# Side-chain swaps in an antibody against a bacterial MaoC-like acyl dehydratase

The target is a bacterial MaoC-like acyl dehydratase with the sequence: MEIGEVLPEFTCPPVTRTQLALFAGASGDHNPIHVDEDAAKASGLPGAIIHGMLSMAVLGQLVTGWVPQKNLRSFATRFAAMNYPGDAIICRGKVVGKCQEGGENLVDLELEAWNSRGEKTLAGSARVMLS

The starting antibody Fv, numbered sequentially along each chain, is: VH: EVQLVESGGGLIQPGGSLRLSCVVSGFTIRNNYMSWIRQAPGKGLEWVSVILHYDYTVYADSVKGRFTISRDSSQNTLYLQMNSLRAEDTAVYYCARDRSYLDAWGQGTLVTVSS VL: DIQMTQSPSPLSASVGDRVTITCQASQDIDKYLNWYQQKPGKAPKLLIHDSTTLAAGVPSRFSGSGSGTDFTFTISSLQPEDIATYYCQQNLIYPRTFGGGTKVEIK

Computed backbone of the complex, before any changes:
């Protein structure tokens, strides 16, 4: 892997309201802005929005689709914009650093997620071990 | 060596159907996004469709509902089923390996839709 | 959809000239812009991806720059084998969209 090399793009199909309801149950995040259009609009949003944790999990699949999960040493994200039901989530990554520690070859990644309208929704980083 | 070879083009009347094939060697289509791109005679390039992970598909609006992209990973072959063909579908059709950029292209197959 | 506007089209230049082609996106596409070369009767060939990155085996006389909405493709010294049509393409979102192309000819 060379600095500047890009990972294969990962595109998650549009997130459905059923998936949001299931995620709300599993995560314990029952905030109605994720499942109830009227509640989201009453809160000043254009409609229901996708859980930030679900979007983060989707971005993580870019990395775990590339390397085994056991090789993932760190993963961090910052939320930048909202995703809505019906948005695809487009995940991209690039190698921005590499080093050796304790006999392990480590690679640092810059990660991004984008919605179907071309807005960056997540910015992130990861460190992975490559054997 | 990476090779993509399209076939199945020809002359067809409006309203007809045609299936294009793209036989791939040098890489496995199962592990790659694959796209169809077309070019009308004397015109520019137009993206048509892509098949993604888990066979999720995306189409240009001009072909949505009429064209179906698919693949047979055991034959390492990409397909484009074209139904309800129109004169404006006349083009050379290319298959390509899609890695967020189209880094390998076939030679194209001509589809002519004319009375 | 994101529209891509290329200029000039066509372009005539002499061997050895610096050739510049521009591409403008209808919205911010960050760095997600590719350049392709298509010679007459041939399939397109990727030259540059992500605005600035040369594809493997592409001569160093080709370069790209820009981000956001304004992008530039440059041939530092035009060679006879560079006679082709050049296309930009955004890959930020679906549908992927191409510029109208710039045909480069020798004077």
């Amino acid at each position: 892997m060379e600095i500047g090399e890009v990972l294969p793009e990962f595109t998650c199909p549009p997130v459905t309201r059923t998936q949001l309801a299931l995620f709300a149950g599993a995560s314990g995040d029952h905030n109605p802005i994720h499942v109830d259009e009227d509640a989201a609009k009453a809160s000043g949003l254009p409609g229901a929005i996708i859980h930030g944790m679900l979007s983060m999990a989707v971005l993580g699949q870019l990395v775990t689709g590339w390397v085994p999960q056991k090789n993932l040493r760190s993963f961090a994200t910052r939320f930048a914009a909202m995703n809505y039901p019906g948005d695809a989530i487009i995940c991209r990554g690039k190698v921005v650093g590499k080093c050796q520690e304790g006999g392990e070859n480590l690679v640092d990644l810059e990660l991004e997620a984008w919605n179907s309208r071309g807005e960056k929704t997540l910015a992130g980083s990861a460190r992975v071990m490559l054997s | 060596e990476v090779q993509l070879v399209e076939s199945g083009g020809g002359l067809i009347q409006p309203g007809g159907s045609l299936r294009l094939s793209c036989v791939v060697s040098g890489f496995t289509i199962r592990n790659n996004y694959m796209s169809w791109i077309r070019q009308a005679p004397g015109k520019g390039l137009e993206w048509v469709s892509v098949i993604l992970h888990y066979d999720y598909t995306v189409y240009a609006d001009s072909v949505k509902g009429r064209f179906t992209i698919s693949r047979d990973s055991s034959q390492n072959t990409l397909y484009l089923q074209m139904n309800s063909l129109r004169a404006e579908d006349t083009a050379v059709y290319y298959c390509a390996r899609d890695r967020s950029y189209l880094d390998a292209w076939g030679q194209g197959t001509l589809v002519t839709v004319s009375s | 959809d994101i529209q891509m506007t290329q200029s000039p089209s066509p372009l005539s230049a002499s061997v050895g000239d610096r050739v510049t082609i521009t591409c403008q996106a209808s919205q911010d596409i960050d760095k997600y812009l590719n350049w392709y070369q298509q010679k007459p009767g041939k399939a397109p060939k990727l030259l540059i991806h992500d605005s600035t990155t040369l594809a493997a085996g592409v001569p160093s006389r080709f370069s790209g720059s820009g981000s956001g909405t304004d992008f530039t493709f440059t041939i530092s010294s035009l060679q006879p084998e560079d006679i082709a049509t050049y296309y930009c393409q955004q890959n930020l979102i679906y549908p992927r969209t191409f510029g109208g192309g710039t045909k480069v000819e020798i004077k």

All structures and outcomes here come from computational prediction rather than measurement.

## 1. Heavy-chain 33 and light-chain 93

Phenylalanine in place of both heavy-chain Tyr33 and light-chain Ile93 ranks far worse, and the complex cannot be modelled reliably. Tyr33, in CDR-H1, lies against target Glu9 and hydrogen-bonds to the backbone of Glu9 and Thr11, while Ile93 only grazes the target. Phenylalanine lacks the hydroxyl for those bonds, a plausible cause, although the added bulk at 93 may also matter.

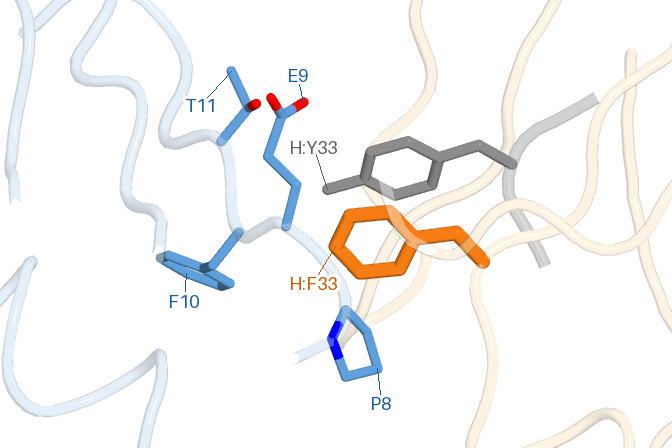
Phenylalanine in place of heavy-chain Tyr33 near target Glu9 and Thr11, with the old side chain gray, the new one orange and target residues blue. Here and below, any dashes link polar atoms that lie close in one sampled model; the description keeps to bonds found in a majority of the models.

## 2. Light-chain 93 and 94

Glutamine in place of light-chain Ile93 and histidine in place of Tyr94 give a large predicted loss, with no dependable placement of the antibody. Both original CDR-L3 residues make only glancing contact, Ile93 around target Asn115 to Gly118 and Tyr94 near Glu9 and Thr11. Such light contacts do not explain the result.

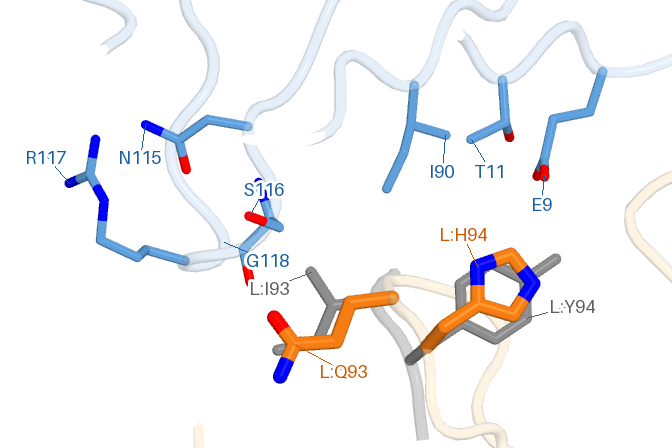
Glutamine and histidine in place of light-chain Ile93 and Tyr94, with target Glu9, Thr11 and Asn115 to Gly118.

## 3. Light-chain 91 and 92

With aspartate in place of light-chain Asn91 and tyrosine in place of Leu92, the variant ranks much worse, and its binding mode is unresolved. Both original residues hydrogen-bond through their backbone to target Arg92, and the leucine rests against target Trp114 and Gly118. A larger ring or a new charge could disturb this fit.

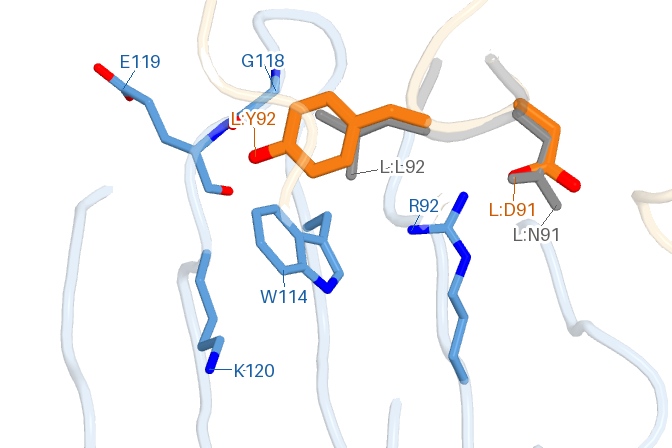
Aspartate and tyrosine in place of light-chain Asn91 and Leu92, overlaid on the parent pose near target Arg92, Trp114 and Gly118.

## 4. Heavy-chain 102 and light-chain 31

Asparagine in place of heavy-chain Leu102 and arginine in place of light-chain Lys31 bring a predicted gain. Position 102 makes no lasting target contact in either form. In CDR-L1, Arg31 remains near the like-charged target Lys94 but adds a salt bridge to Glu112, which its longer reach may allow. Heavy-chain Asp98 now sits close to target Glu9, another like-charge pairing. This variant becomes the parent sequence.

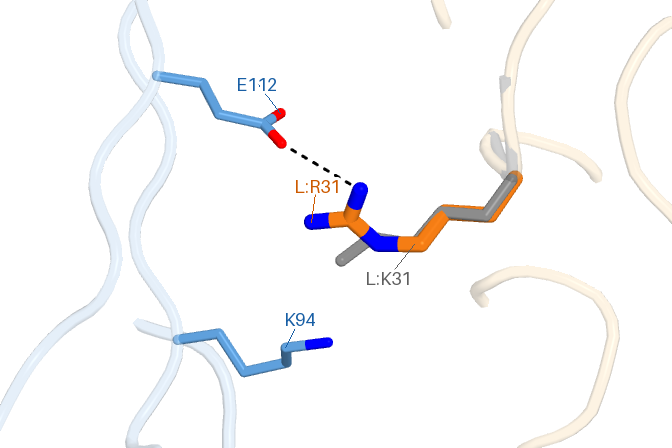
Arginine in place of light-chain Lys31, with target Lys94 and Glu112.

## 5. Heavy-chain 98 and 103

Leucine in place of heavy-chain Asp98 and asparagine in place of Asp103 rank better. Neither new CDR-H3 residue holds a target contact, but the negative charge beside target Glu9 is gone, which plausibly relieves repulsion. Heavy-chain Arg99 now meets target Pro8 and bonds to the Glu9 backbone, and heavy-chain Tyr101 touches target Val6. Heavy-chain Ser100 loses its bond to Glu9, and light-chain Ile93 its contact with target Arg117. Both swaps are carried forward.

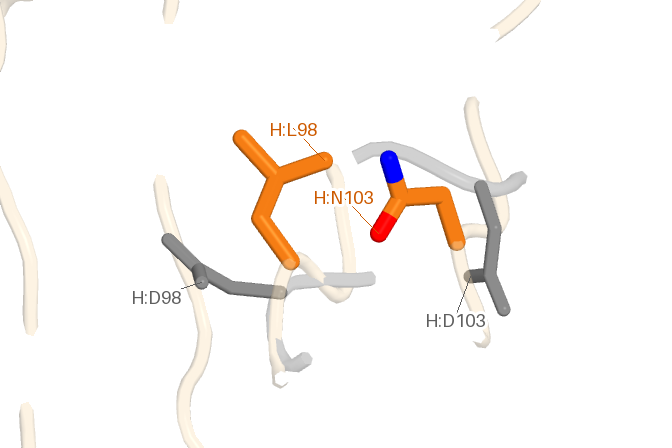
Leucine and asparagine in place of heavy-chain Asp98 and Asp103, with no target residue near enough to draw.

## 6. Heavy-chain 52 and 53, light-chain 94

Valine in place of heavy-chain Leu52, threonine in place of heavy-chain His53 and aspartate in place of light-chain Tyr94 produce a predicted gain. In CDR-H2, Val52 keeps the contact with target Thr11, while Thr53 keeps that with Phe10 and adds a hydrogen bond to the Thr11 backbone. Heavy-chain Tyr33 gains contact with Phe10, and heavy-chain Ser100 bonds to the backbone of target Leu7 and Glu9.

In the light chain, Asp94 gives up the bond that Tyr94 makes to Glu9 in the parent sequence, and Ile93 leaves target Ile90. Smaller side chains may let the heavy chain settle against the target backbone, though no swap is isolated. All three enter the parent sequence.

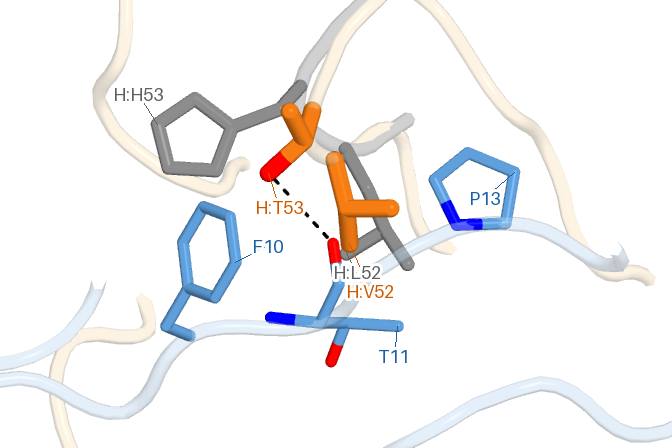
Valine and threonine in place of heavy-chain Leu52 and His53, with target Phe10, Thr11 and Pro13.

## 7. Light-chain 30 and 31

Tyrosine in place of light-chain Asp30 and glutamate in place of Arg31 rank worse. Tyr30 retains contact with target Trp114 and removes a like charge near Glu112. Glu31, however, loses the salt bridge to Glu112 and hardly reaches target Lys94. The lost bridge may outweigh any relief of repulsion.

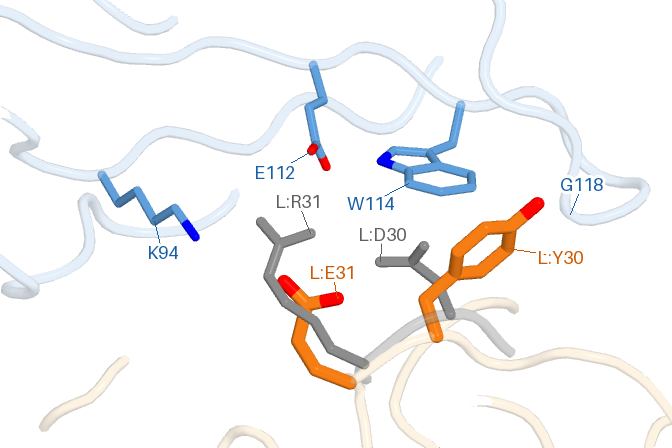
Tyrosine and glutamate in place of light-chain Asp30 and Arg31, with target Lys94, Glu112 and Trp114.

## 8. Light-chain 30, 91 and 92

Glutamate in place of light-chain Asp30, tyrosine in place of Asn91 and valine in place of Leu92 lead to a predicted loss. Several contacts appear: Glu30 forms a salt bridge with target Lys120, Tyr91 lies against target Arg92, light-chain Asp50 pairs with target Lys94, and heavy-chain Tyr56 reaches target Ala88. Yet the shorter Val92 loses target Gly118, and heavy-chain Ser100 loses its bonds to the Leu7 and Glu9 backbone. The additions apparently fail to compensate.

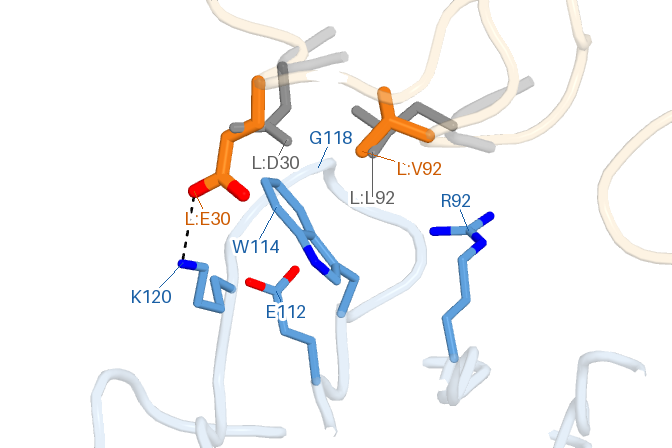
Glutamate and valine in place of light-chain Asp30 and Leu92, with target Arg92, Trp114, Gly118 and Lys120.

## 9. Heavy-chain 53 and 56, light-chain 49

The variant with tryptophan in place of heavy-chain Thr53, phenylalanine in place of heavy-chain Tyr56 and isoleucine in place of light-chain His49 ranks far worse. Trp53 still touches target Phe10 but drops the bond to Thr11. Phe56 keeps target Pro13 and loses Pro14, while the framework residue at 49 loses target Val6. The antibody shifts and its Ser100 bonds disappear, perhaps because tryptophan is too bulky here.

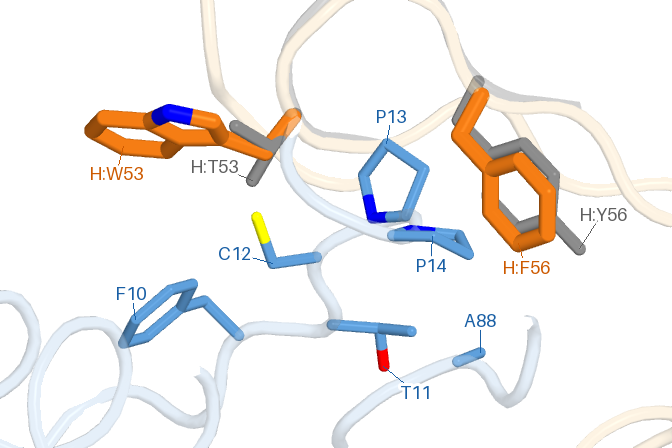
Tryptophan and phenylalanine in place of heavy-chain Thr53 and Tyr56, with target Phe10, Thr11, Pro13 and Pro14.

## 10. Heavy-chain 53, 56 and 99

A large predicted loss follows from lysine in place of heavy-chain Thr53, phenylalanine in place of Tyr56 and glycine in place of Arg99. No trustworthy complex emerges. Lysine is poorly shaped to reproduce threonine's short bond to target Thr11, and glycine could loosen the loop whose backbone pairs with target Glu9. The recurring Phe56 may also contribute.

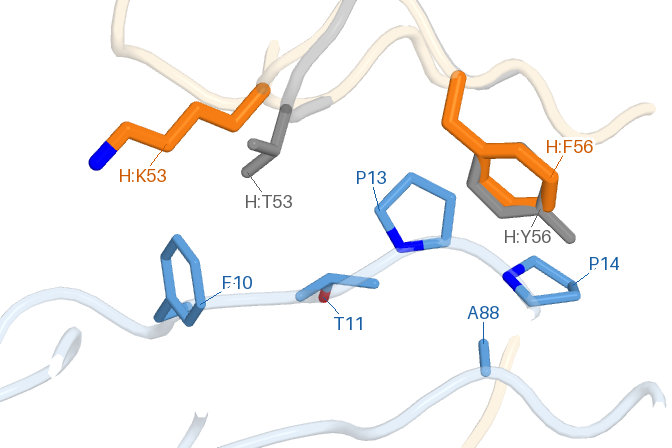
Lysine and phenylalanine in place of heavy-chain Thr53 and Tyr56, overlaid on the parent pose near target Phe10, Thr11, Pro13 and Pro14.

## 11. Heavy-chain 56 and 100

Tryptophan in place of heavy-chain Tyr56 and arginine in place of Ser100 rank much worse, leaving the docking uncertain. In the parent sequence, Tyr56 covers target Pro13 and Pro14, and Ser100 bonds to the Leu7 and Glu9 backbone. Either enlargement might crowd these close contacts.

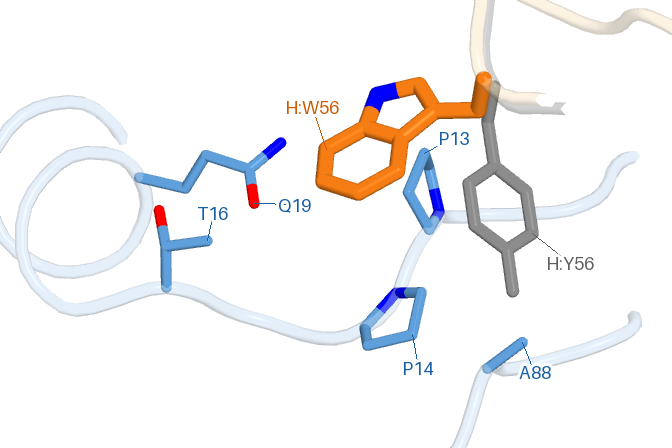
Tryptophan in place of heavy-chain Tyr56, overlaid on the parent pose near target Pro13, Pro14 and Ala88.

## 12. Heavy-chain 99 and light-chain 31

Glutamate in place of heavy-chain Arg99 and lysine in place of light-chain Arg31 give a predicted loss. Glu99 still bonds to the target Glu9 backbone, but Lys31 lacks the salt bridge to Glu112. Heavy-chain Tyr33 loses target Phe10 and its bond to Thr11, and heavy-chain Ser100 loses its bond to Leu7. Both the missing bridge and an acid near Glu9 are plausible causes.

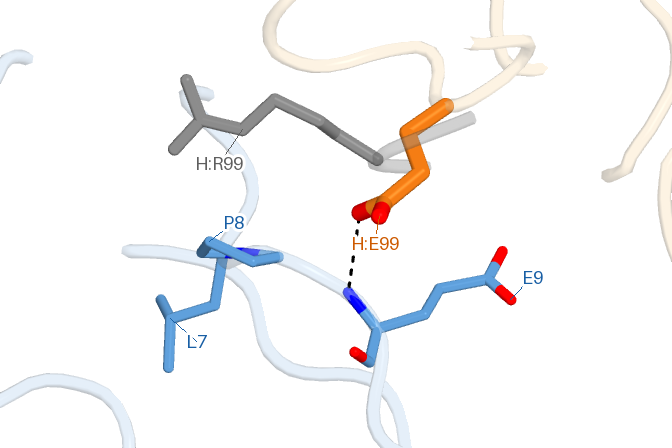
Glutamate in place of heavy-chain Arg99, with target Leu7, Pro8 and Glu9.

## 13. Light-chain 32 and 92

With glutamate in place of light-chain Tyr32 and isoleucine in place of Leu92, the predicted loss is large and no credible arrangement is found. Tyr32 lies against target Arg92 and Trp114 and hydrogen-bonds to Glu112. Glutamate removes that ring and probably brings like charges together, while isoleucine's branching may fit differently against Trp114 and Gly118.

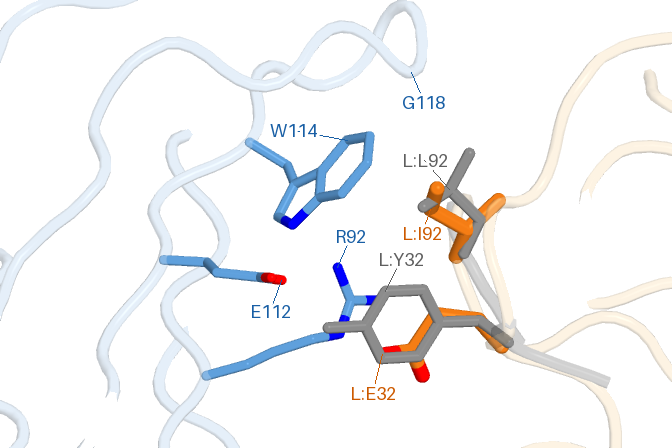
Glutamate and isoleucine in place of light-chain Tyr32 and Leu92, overlaid on the parent pose near target Arg92, Glu112 and Trp114.

## 14. Light-chain 31 and 32

Lysine in place of light-chain Arg31 and tryptophan in place of Tyr32 rank far worse. Trp32 retains target Arg92 but loses Trp114 and the hydrogen bond to Glu112, and Lys31 again makes no salt bridge. Neither residue now holds Glu112, which suggests that an aromatic ring alone is insufficient here.

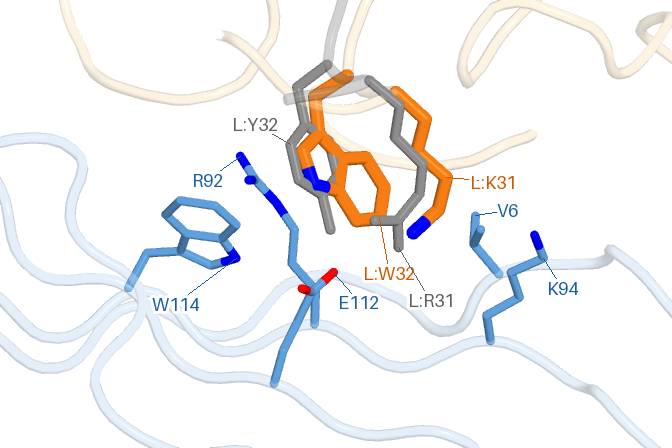
Lysine and tryptophan in place of light-chain Arg31 and Tyr32, with target Arg92, Lys94, Glu112 and Trp114.

## 15. Heavy-chain 33 and 54, light-chain 92

Phenylalanine in place of heavy-chain Tyr33, tryptophan in place of heavy-chain Tyr54 and glycine in place of light-chain Leu92 cause a large predicted loss. The interface is left undefined. The swaps remove the hydroxyl bonded to the target Thr11 backbone, enlarge the ring against Pro13, and delete the side chain against Trp114 and Gly118. Any of these could be responsible.

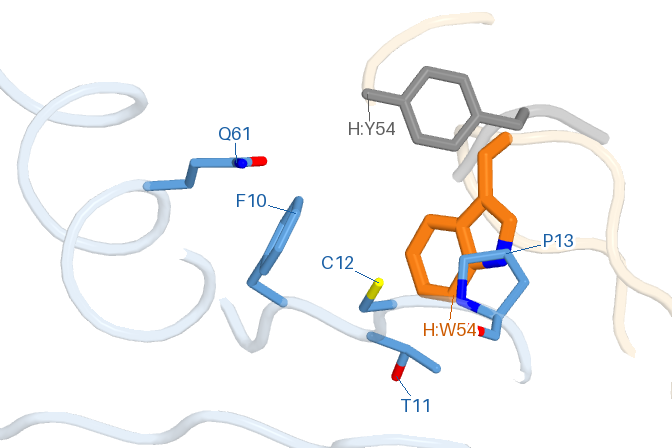
Tryptophan in place of heavy-chain Tyr54, overlaid on the parent pose near target Phe10, Thr11 and Pro13.

## The resulting design

The best design is variant 6, which ranks far better than the start and has a confidently predicted interface. It carries heavy-chain Val52, Thr53, Leu98, Asn102 and Asn103, and light-chain Arg31 and Asp94.

Its sequence is: VH: EVQLVESGGGLIQPGGSLRLSCVVSGFTIRNNYMSWIRQAPGKGLEWVSVIVTYDYTVYADSVKGRFTISRDSSQNTLYLQMNSLRAEDTAVYYCARLRSYNNAWGQGTLVTVSS VL: DIQMTQSPSPLSASVGDRVTITCQASQDIDRYLNWYQQKPGKAPKLLIHDSTTLAAGVPSRFSGSGSGTDFTFTISSLQPEDIATYYCQQNLIDPRTFGGGTKVEIK

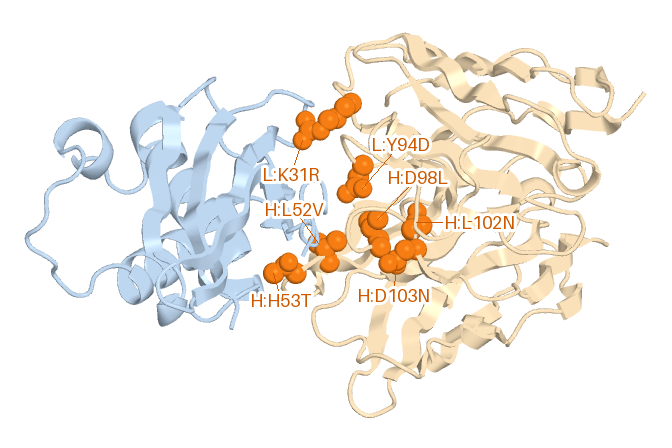
The final complex, with the target pale blue, the antibody pale orange and side chains that differ from the start as orange spheres.

Because every variant combines swaps, preferences at single positions remain inferences. Along target Leu7 to Pro14, the predictions favor hydrogen bonds to the target backbone, made by heavy-chain Tyr33, the small hydroxyl residues Thr53 and Ser100, and the main chain of Arg99. Heavy-chain Val52 supplies compact packing against Thr11, and Tyr54 and Tyr56 cover the prolines. Target Glu9 forms a salt bridge with light-chain Arg96 and appears to prefer a CDR-H3 without nearby acids.

Around target Arg92, Glu112 and Trp114, the predictions favor arginine at light-chain 31 for its salt bridge, tyrosine at 32 for both ring and hydroxyl, and leucine at 92 to span Trp114 and Gly118. The backbone of light-chain 91 and 92 holds target Arg92, while Ile93 rests against target Ser116 to Gly118. The predictions weigh against enlarging heavy-chain 53 or 100, replacing the interface tyrosines even with other aromatics, and gaining peripheral contacts at the expense of bonds to the target backbone.